Student: What are we starting from, and how does it sit on the target?

The target is SarZ, an HTH-type transcriptional regulator from Clostridium: MTETFAFYISVLRKEFTKYCSETLSELNVTYGQLFILIFVGKKEKCSPKTLSTILKLDAGQLNRTILTLTKNGFLIQEKNQQDRRANILSLTDKGKQVFEMSHNLFYQWDEGALAPLSAAERQELLKLVKKIVFSKSNINPT

The starting design is a 64-residue minibinder: MDRLRERFFRLFRFIIENGYDDPWGALFINESLNIYEEAVDSGDEEEFKEKFESFRQIAIAIFQ

Backbone model:
Amino acid sequence: MTETFAFYISVLRKEFTKYCSETLSELNVTYGQLFILIFVGKKEKCSPKTLSTILKLDAGQLNRTILTLTKNGFLIQEKNQQDRRANILSLTDKGKQVFEMSHNLFYQWDEGALAPLSAAERQELLKLVKKIVFSKSNINPT
Amino acid sequence: MDRLRERFFRLFRFIIENGYDDPWGALFINESLNIYEEAVDSGDEEEFKEKFESFRQIAIAIFQ
Repeated sequence: MTETFAFYISVLRKEFTKYCSETLSELNVTYGQLFILIFVGKKEKCSPKTLSTILKLDAGQLNRTILTLTKNGFLIQEKNQQDRRANILSLTDKGKQVFEMSHNLFYQWDEGALAPLSAAERQELLKLVKKIVFSKSNINPT
Repeated sequence: MDRLRERFFRLFRFIIENGYDDPWGALFINESLNIYEEAVDSGDEEEFKEKFESFRQIAIAIFQ
């Protein structure tokens, strides 16, 4: 059997994908829902302008996602006291918990997956992988 | 599929240029790849086009 870099990447990709899927399942959110929570968490509160911009481009799907997240207890919608026709979105405590966990999701996986490596070996591995990935990003995909 | 593939590489480059040091940048890259792979696996570009566009707008708003 011929050893290849592609073989090891395939194994690690499957393990990482499984980790992400199991973690999201435990949190009871889809990827689409998670990224809405990340957006609201990073903005701390959605301004009426920001919300209007998002809804204008993808009003049906995005609005449905926002309503589902509110119903499931991740988001709060409140009237803007300065503009009663506008809503302000913010995270509940449950939504904040998911937002904070997403901040460390990949770092947590790295700690487990790279545990056999010394700090110096981790730094060199990341350096070499970045070199490969960034060379690919300069290639026109056609 | 060519148009969705082009959108994926454009978004990947955007996140690398604007969100590389952001802890959530890798999450956005990973999900954009997942959406693209699902479209390739299903062969139905139109089913995933709206999903990708909504996701792309969120990424731009965060990292711009």

Tutor: The structures and outcomes here are all computed, not measured. The binder has three helices. From the second, W24, L27 and F28 meet a largely hydrophobic target surface that includes F35, I38, F99 and F106, while N30, N34 and E37 make polar contacts with target R13. The third helix lies against target F35 and F39, and the first lies by the target's C-terminal end. In a binder loop, D22 forms a salt bridge with target K42. This design is the baseline until a mutant improves on it.

Student: After R13→N and A61→I, how well does this binder bind?

Tutor: Probably about as well as before, so the baseline stays. Binder R13 donates a hydrogen bond to the backbone of target S137, whereas the shorter asparagine only grazes target I139. In helix 3, I61 keeps target F39 and adds target I54, but loses a backbone hydrogen bond to target K43. The effects may offset each other or both be small.

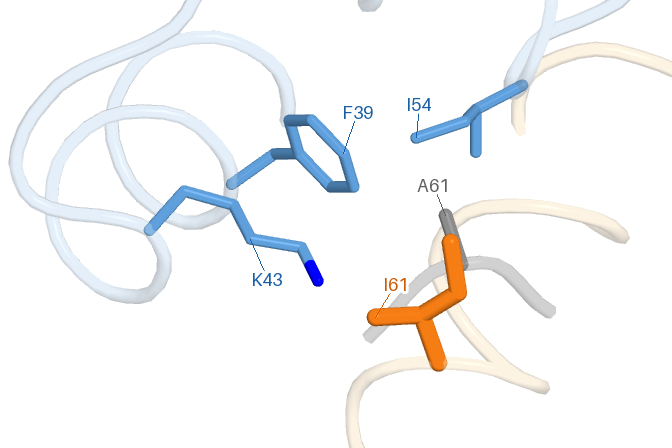
A61→I is shown near target F39, K43 and I54, with the old side chain gray, the new one orange and target residues blue. These views use one predicted model apiece and draw its polar contacts as dashes; the text follows the consensus of the predictions, so the two can differ.

Student: What's the verdict on R13→M in the binder?

Tutor: Unfavourable, with weaker predicted binding. Methionine rests against target I139 but cannot replace arginine's hydrogen bond to the target S137 backbone. That looks like a poor trade, though the asparagine mutant also lacks the bond, so its loss may not be the whole explanation.

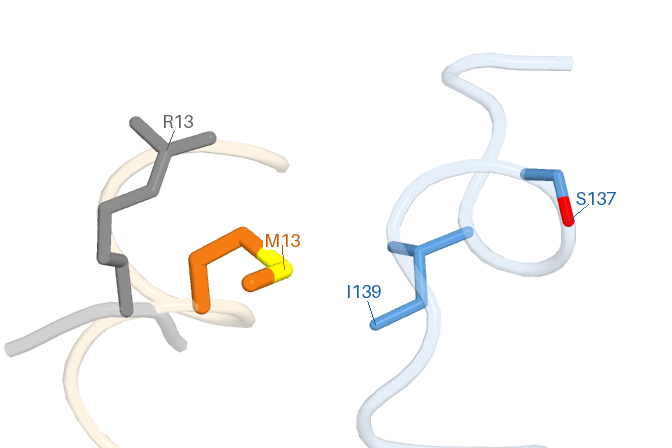
R13→M is shown with target S137 and I139.

Student: What happens to affinity when F9→L is introduced?

Tutor: Predicted affinity holds steady, and the change isn't kept. Neither side chain at this helix 1 position has a lasting contact with the target, which may be why a smaller hydrophobic residue is tolerated.

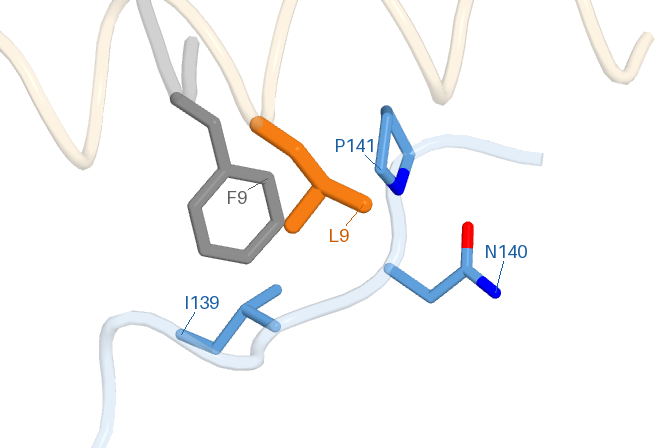
F9→L is shown with target I139, N140 and P141.

Student: Is the F9→Y mutant likely to gain or lose affinity?

Tutor: Likely to lose it. Unlike phenylalanine, tyrosine reaches target P141, and binder P23 picks up target Y107. These added contacts don't explain the decline.

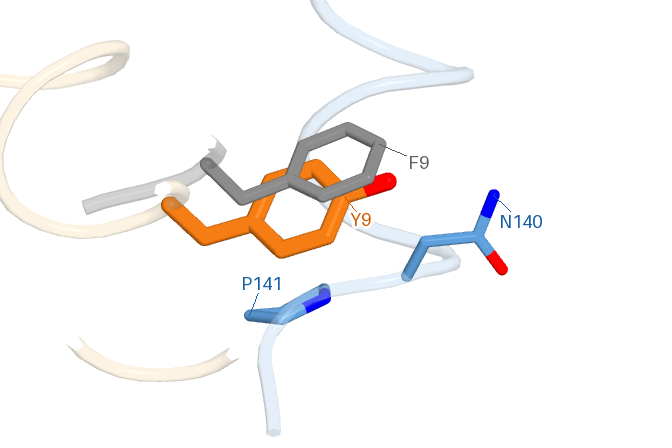
F9→Y is shown with target N140 and P141.

Student: How's binding affected by D22→N with E53→L?

Tutor: It isn't, really, in the prediction, so neither is kept. Neutral asparagine gives up the loop's salt bridge to target K42, while position 53 in helix 3 has no regular target contact as either residue. The pairing leaves each change's own effect unknown.

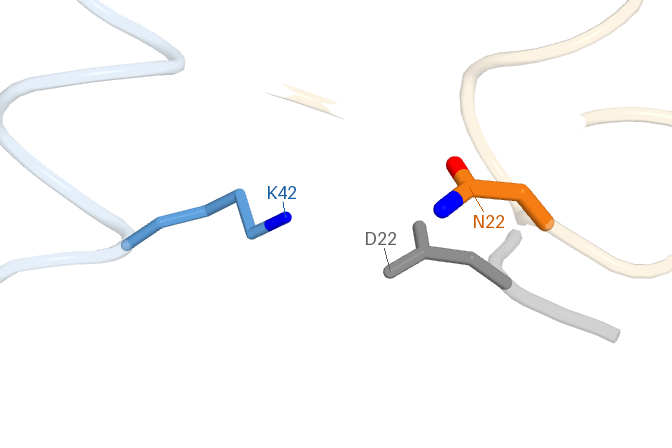
D22→N is shown with target K42.

Student: How well does it bind after Q57→V?

Tutor: Probably better than before, and this becomes the baseline. The glutamine in helix 3 has no settled partner, whereas valine meets target L57, plausibly extending the hydrophobic interface. Binder I58 also gains target F35, and binder E50 forms a salt bridge with target R64.

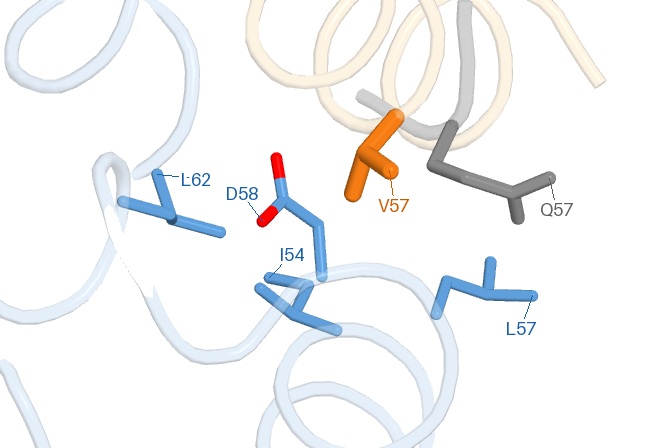
Q57→V is shown with target I54, L57, D58 and L62.

Student: What's the verdict on E31→Y plus E50→R?

Tutor: Favourable: predicted binding improves, and both join the baseline. In helix 2, the new tyrosine touches target Y31 and F35, as glutamate does, but a ring may suit those aromatic neighbours better than a charge. In helix 3, R50 loses the salt bridge to target R64. The tyrosine is a tempting explanation, but neither change is tested alone.

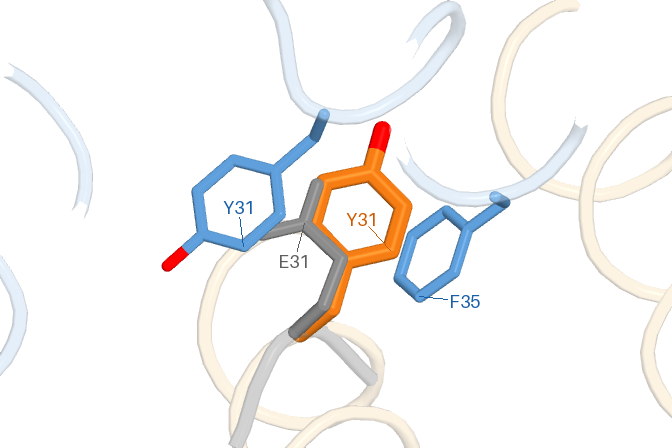
E31→Y is shown with the target's Y31 and F35.

Student: What happens to affinity with I58→L?

Tutor: Predicted affinity falls sharply. In helix 3, isoleucine sits against target F35 and L62. Leucine keeps target F35 but exchanges L62 for target F39 and L55. The two side chains are the same size, so I infer that the site is sensitive to where they branch.

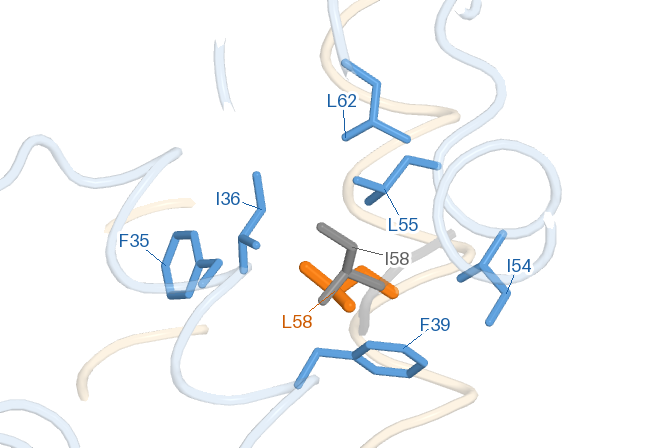
I58→L is shown with target F35, I36, F39, I54, L55 and L62.

Student: Should A26→G gain or lose affinity?

Tutor: Likely neither; affinity probably holds, and the baseline stays. Alanine's methyl group in helix 2 lies against target F106, which glycine hardly reaches. That small contact seems dispensable.

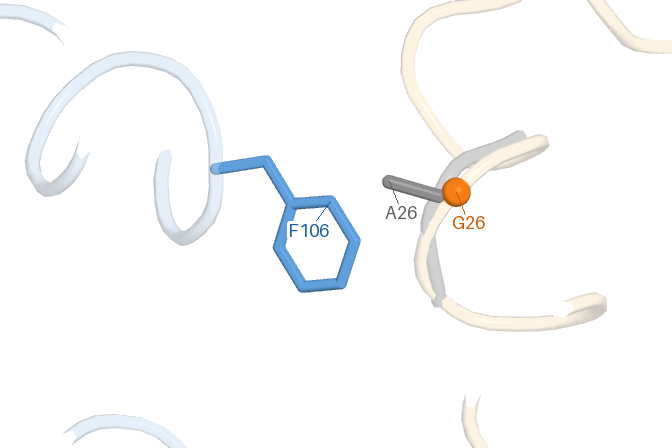
A26→G is shown with target F106.

Student: How's binding affected by P23→F?

Tutor: Very negatively, by prediction. The loop proline nestles against target H103 and Y107, but with phenylalanine the binder can't be placed reliably, so there are no new contacts to interpret. The ring may be too bulky, or the loop may need proline's rigidity.

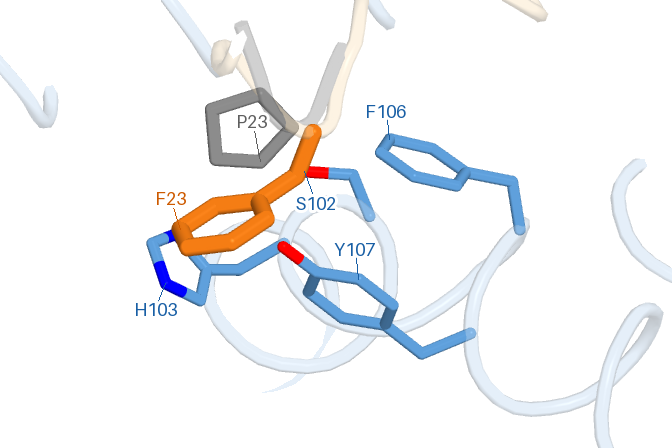
P23→F is shown with target S102, H103, F106 and Y107.

Student: After F28→L, how well does it bind?

Tutor: Probably far less well than before. Leucine in helix 2 still touches target F35, but the binder shifts, losing the salt bridge from D22 to target K42 and the contact of I62 with target F39. The larger, flat phenylalanine may help set how the binder sits.

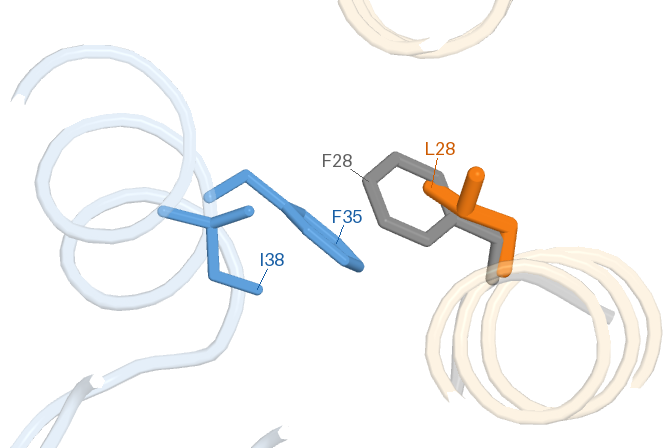
F28→L is shown with target F35 and I38.

Student: What's the verdict on A61→I alone?

Tutor: Unfavourable, with weaker binding expected. Either residue touches target F39, but with isoleucine, binder I62 loses that ring and D22 loses its salt bridge. Binder R56 also comes close to target K56, a like charge. Extra bulk may nudge helix 3, although the same change is tolerated alongside R13→N in the starting design.

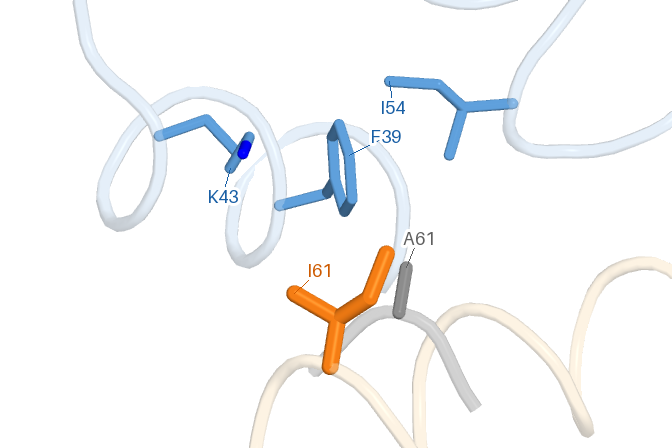
A61→I is shown with target F39, K43 and I54.

Student: What happens to affinity when F55→L goes in?

Tutor: Computed affinity holds steady, so F55 stays. Leucine preserves this helix 3 contact with target F35, suggesting that an aromatic ring isn't essential here. The salt bridge from binder D22 to target K42 disappears without an evident net cost.

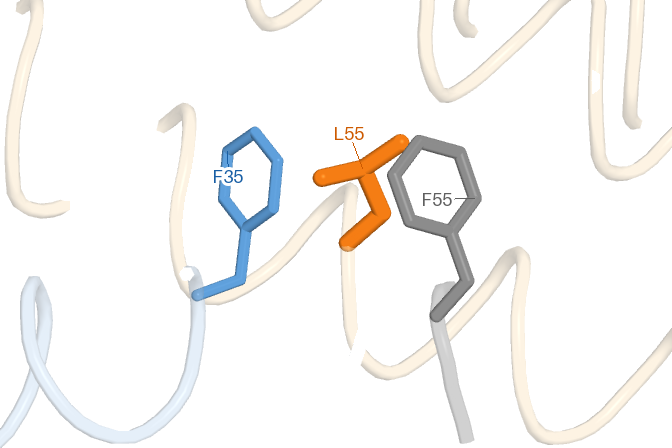
F55→L is shown with target F35.

Student: Is a binder with R13→Q and A26→Q likely to gain or lose affinity?

Tutor: Likely to lose it. In this baseline, binder R13 leans on target N138, while glutamine only brushes target I139. Q26 keeps alanine's contact with target F106 but puts a larger, polar group by that ring, and neighbouring L27 loses target L34. Either change could be responsible.

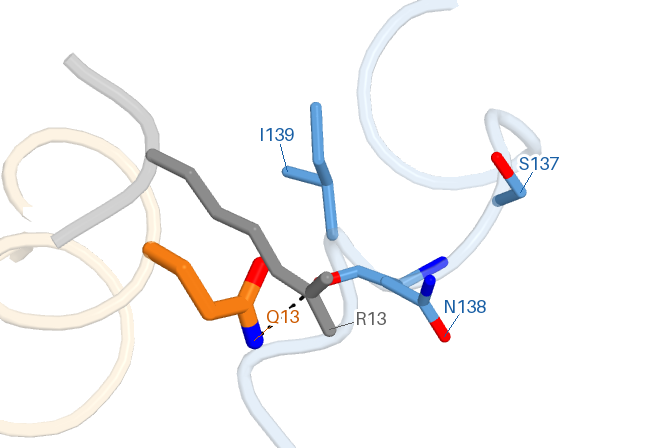
R13→Q is shown with target S137, N138 and I139.

Student: How's binding affected by E17→K, G19→A, A26→G and I62→V together?

Tutor: Positively, in the prediction, and all four enter the baseline. In helix 1, E17 scarcely reaches target F134, while K17 meets target T142. Position 19 makes no lasting target contact either way, though alanine may steady the helix. G26 largely gives up target F106, and the smaller V62 in helix 3 retains target F39 and K42. A26→G is neutral alone, hinting that the others matter, but none can be singled out.

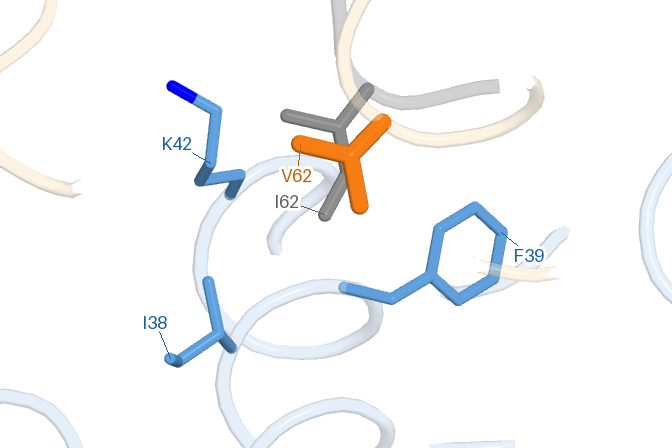
I62→V is shown with target I38, F39 and K42.

Student: How well does it bind after S32→A?

Tutor: Probably better than before, so this is the new baseline. Neither residue has a persistent target contact, so the effect seems indirect. Alanine favours helices and may settle helix 2, where W24 gains target F106 and L27 trades target S102 and L105 for target C20 and Y31.

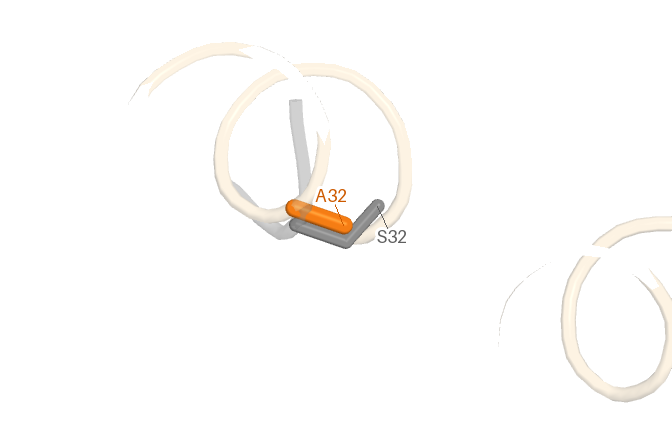
S32→A is shown with no target residue near enough to draw.

Student: What's the verdict on D22→N by itself?

Tutor: Strongly unfavourable, with much weaker predicted binding. Asparagine loses the salt bridge to target K42, while binder W24 loses target F106 and L27 loses target Y31. The same change is tolerated with E53→L in the starting design, so the value of this charge seems to depend on the rest of the binder.

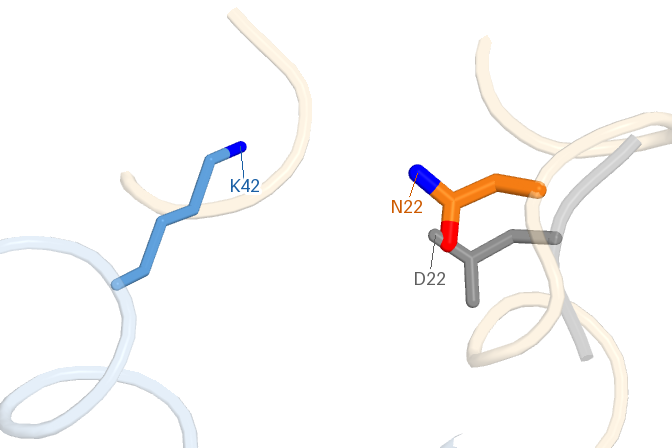
D22→N is shown with target K42.

Student: Would N30→Q, L33→F, R50→K and F55→L together gain or lose affinity?

Tutor: They're likely to lose a great deal. In helix 2, N30 hydrogen-bonds to target R13 and T17. The longer glutamine loses both bonds, keeping target F16 and reaching target Y31. F33 loses leucine's contact with target R13. K50 just skims target D58, where arginine has no stable partner, and L55 keeps target F35. I suspect the losses around target R13, but these changes come as a group.

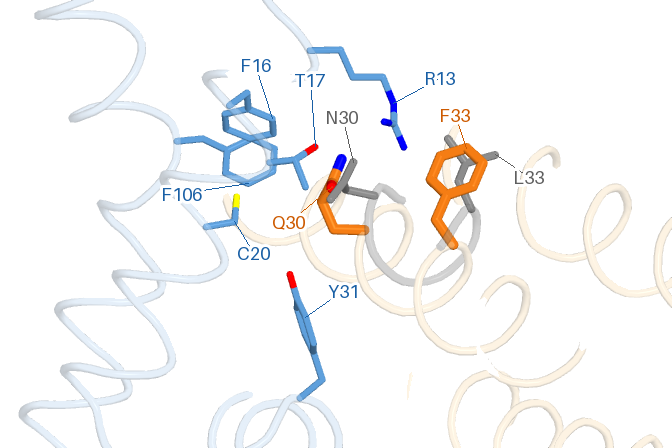
N30→Q and L33→F are shown with target R13, F16, T17, C20, Y31 and F106.

Student: What happens to affinity with V62→M?

Tutor: Predicted affinity falls steeply. Both residues touch target I38, F39 and K42, but elsewhere binder I16, W24 and L27 lose target I139, F106 and C20, respectively. The long, flexible methionine may fit less well than compact valine and disturb the wider interface.

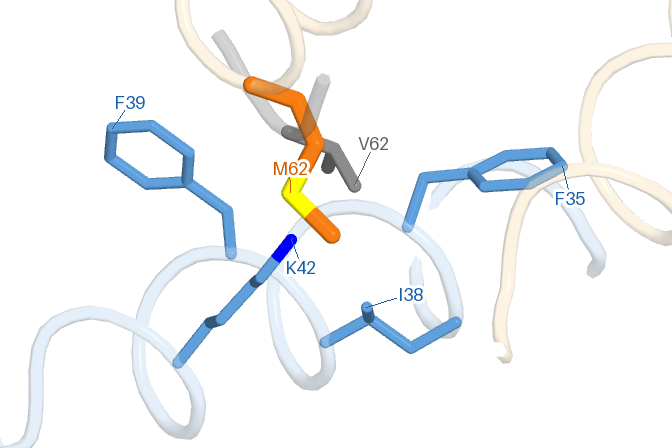
V62→M is shown with target F35, I38, F39 and K42.

Student: Which design comes out best overall?

Tutor: The one carrying E17→K, G19→A, A26→G, E31→Y, S32→A, E50→R, Q57→V and I62→V. It is predicted to bind far better than the start, with a confidently modelled interface.

Its sequence is: MDRLRERFFRLFRFIIKNAYDDPWGGLFINYALNIYEEAVDSGDEEEFKRKFESFRVIAIAVFQ

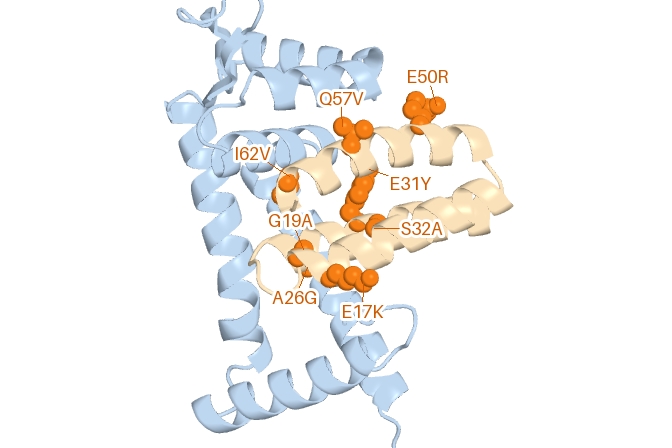
The whole final complex is shown with the target pale blue, the binder pale orange and side chains that differ from the start as orange spheres.

Student: So what does this target want from a binder?

Tutor: The predictions favour a closely fitted hydrophobic face over target F35, I38, F39 and F106. Binder helix 2 supplies W24, L27, F28 and Y31, with the ring at 28 much preferred to leucine. Helix 3 does well with the beta-branched V57, I58 and V62 and a small A61, while position 55 accepts phenylalanine or leucine. Away from direct contact, alanine is favoured over serine at binder position 32.

Around that face, the predictions favour keeping binder P23 in the loop, an acidic D22 opposite target K42, and binder R13 by the target's tail. Binder N30, N34 and E37 provide polar partners for target R13, though none is tested alone.

They argue against extra bulk at binder positions 23, 61 and 62, leucine at 28 or 58, tyrosine at 9 and methionine at 13. On this target, the shape of a side chain appears to matter as much as its hydrophobicity, and a change tolerated in one design can be costly in another.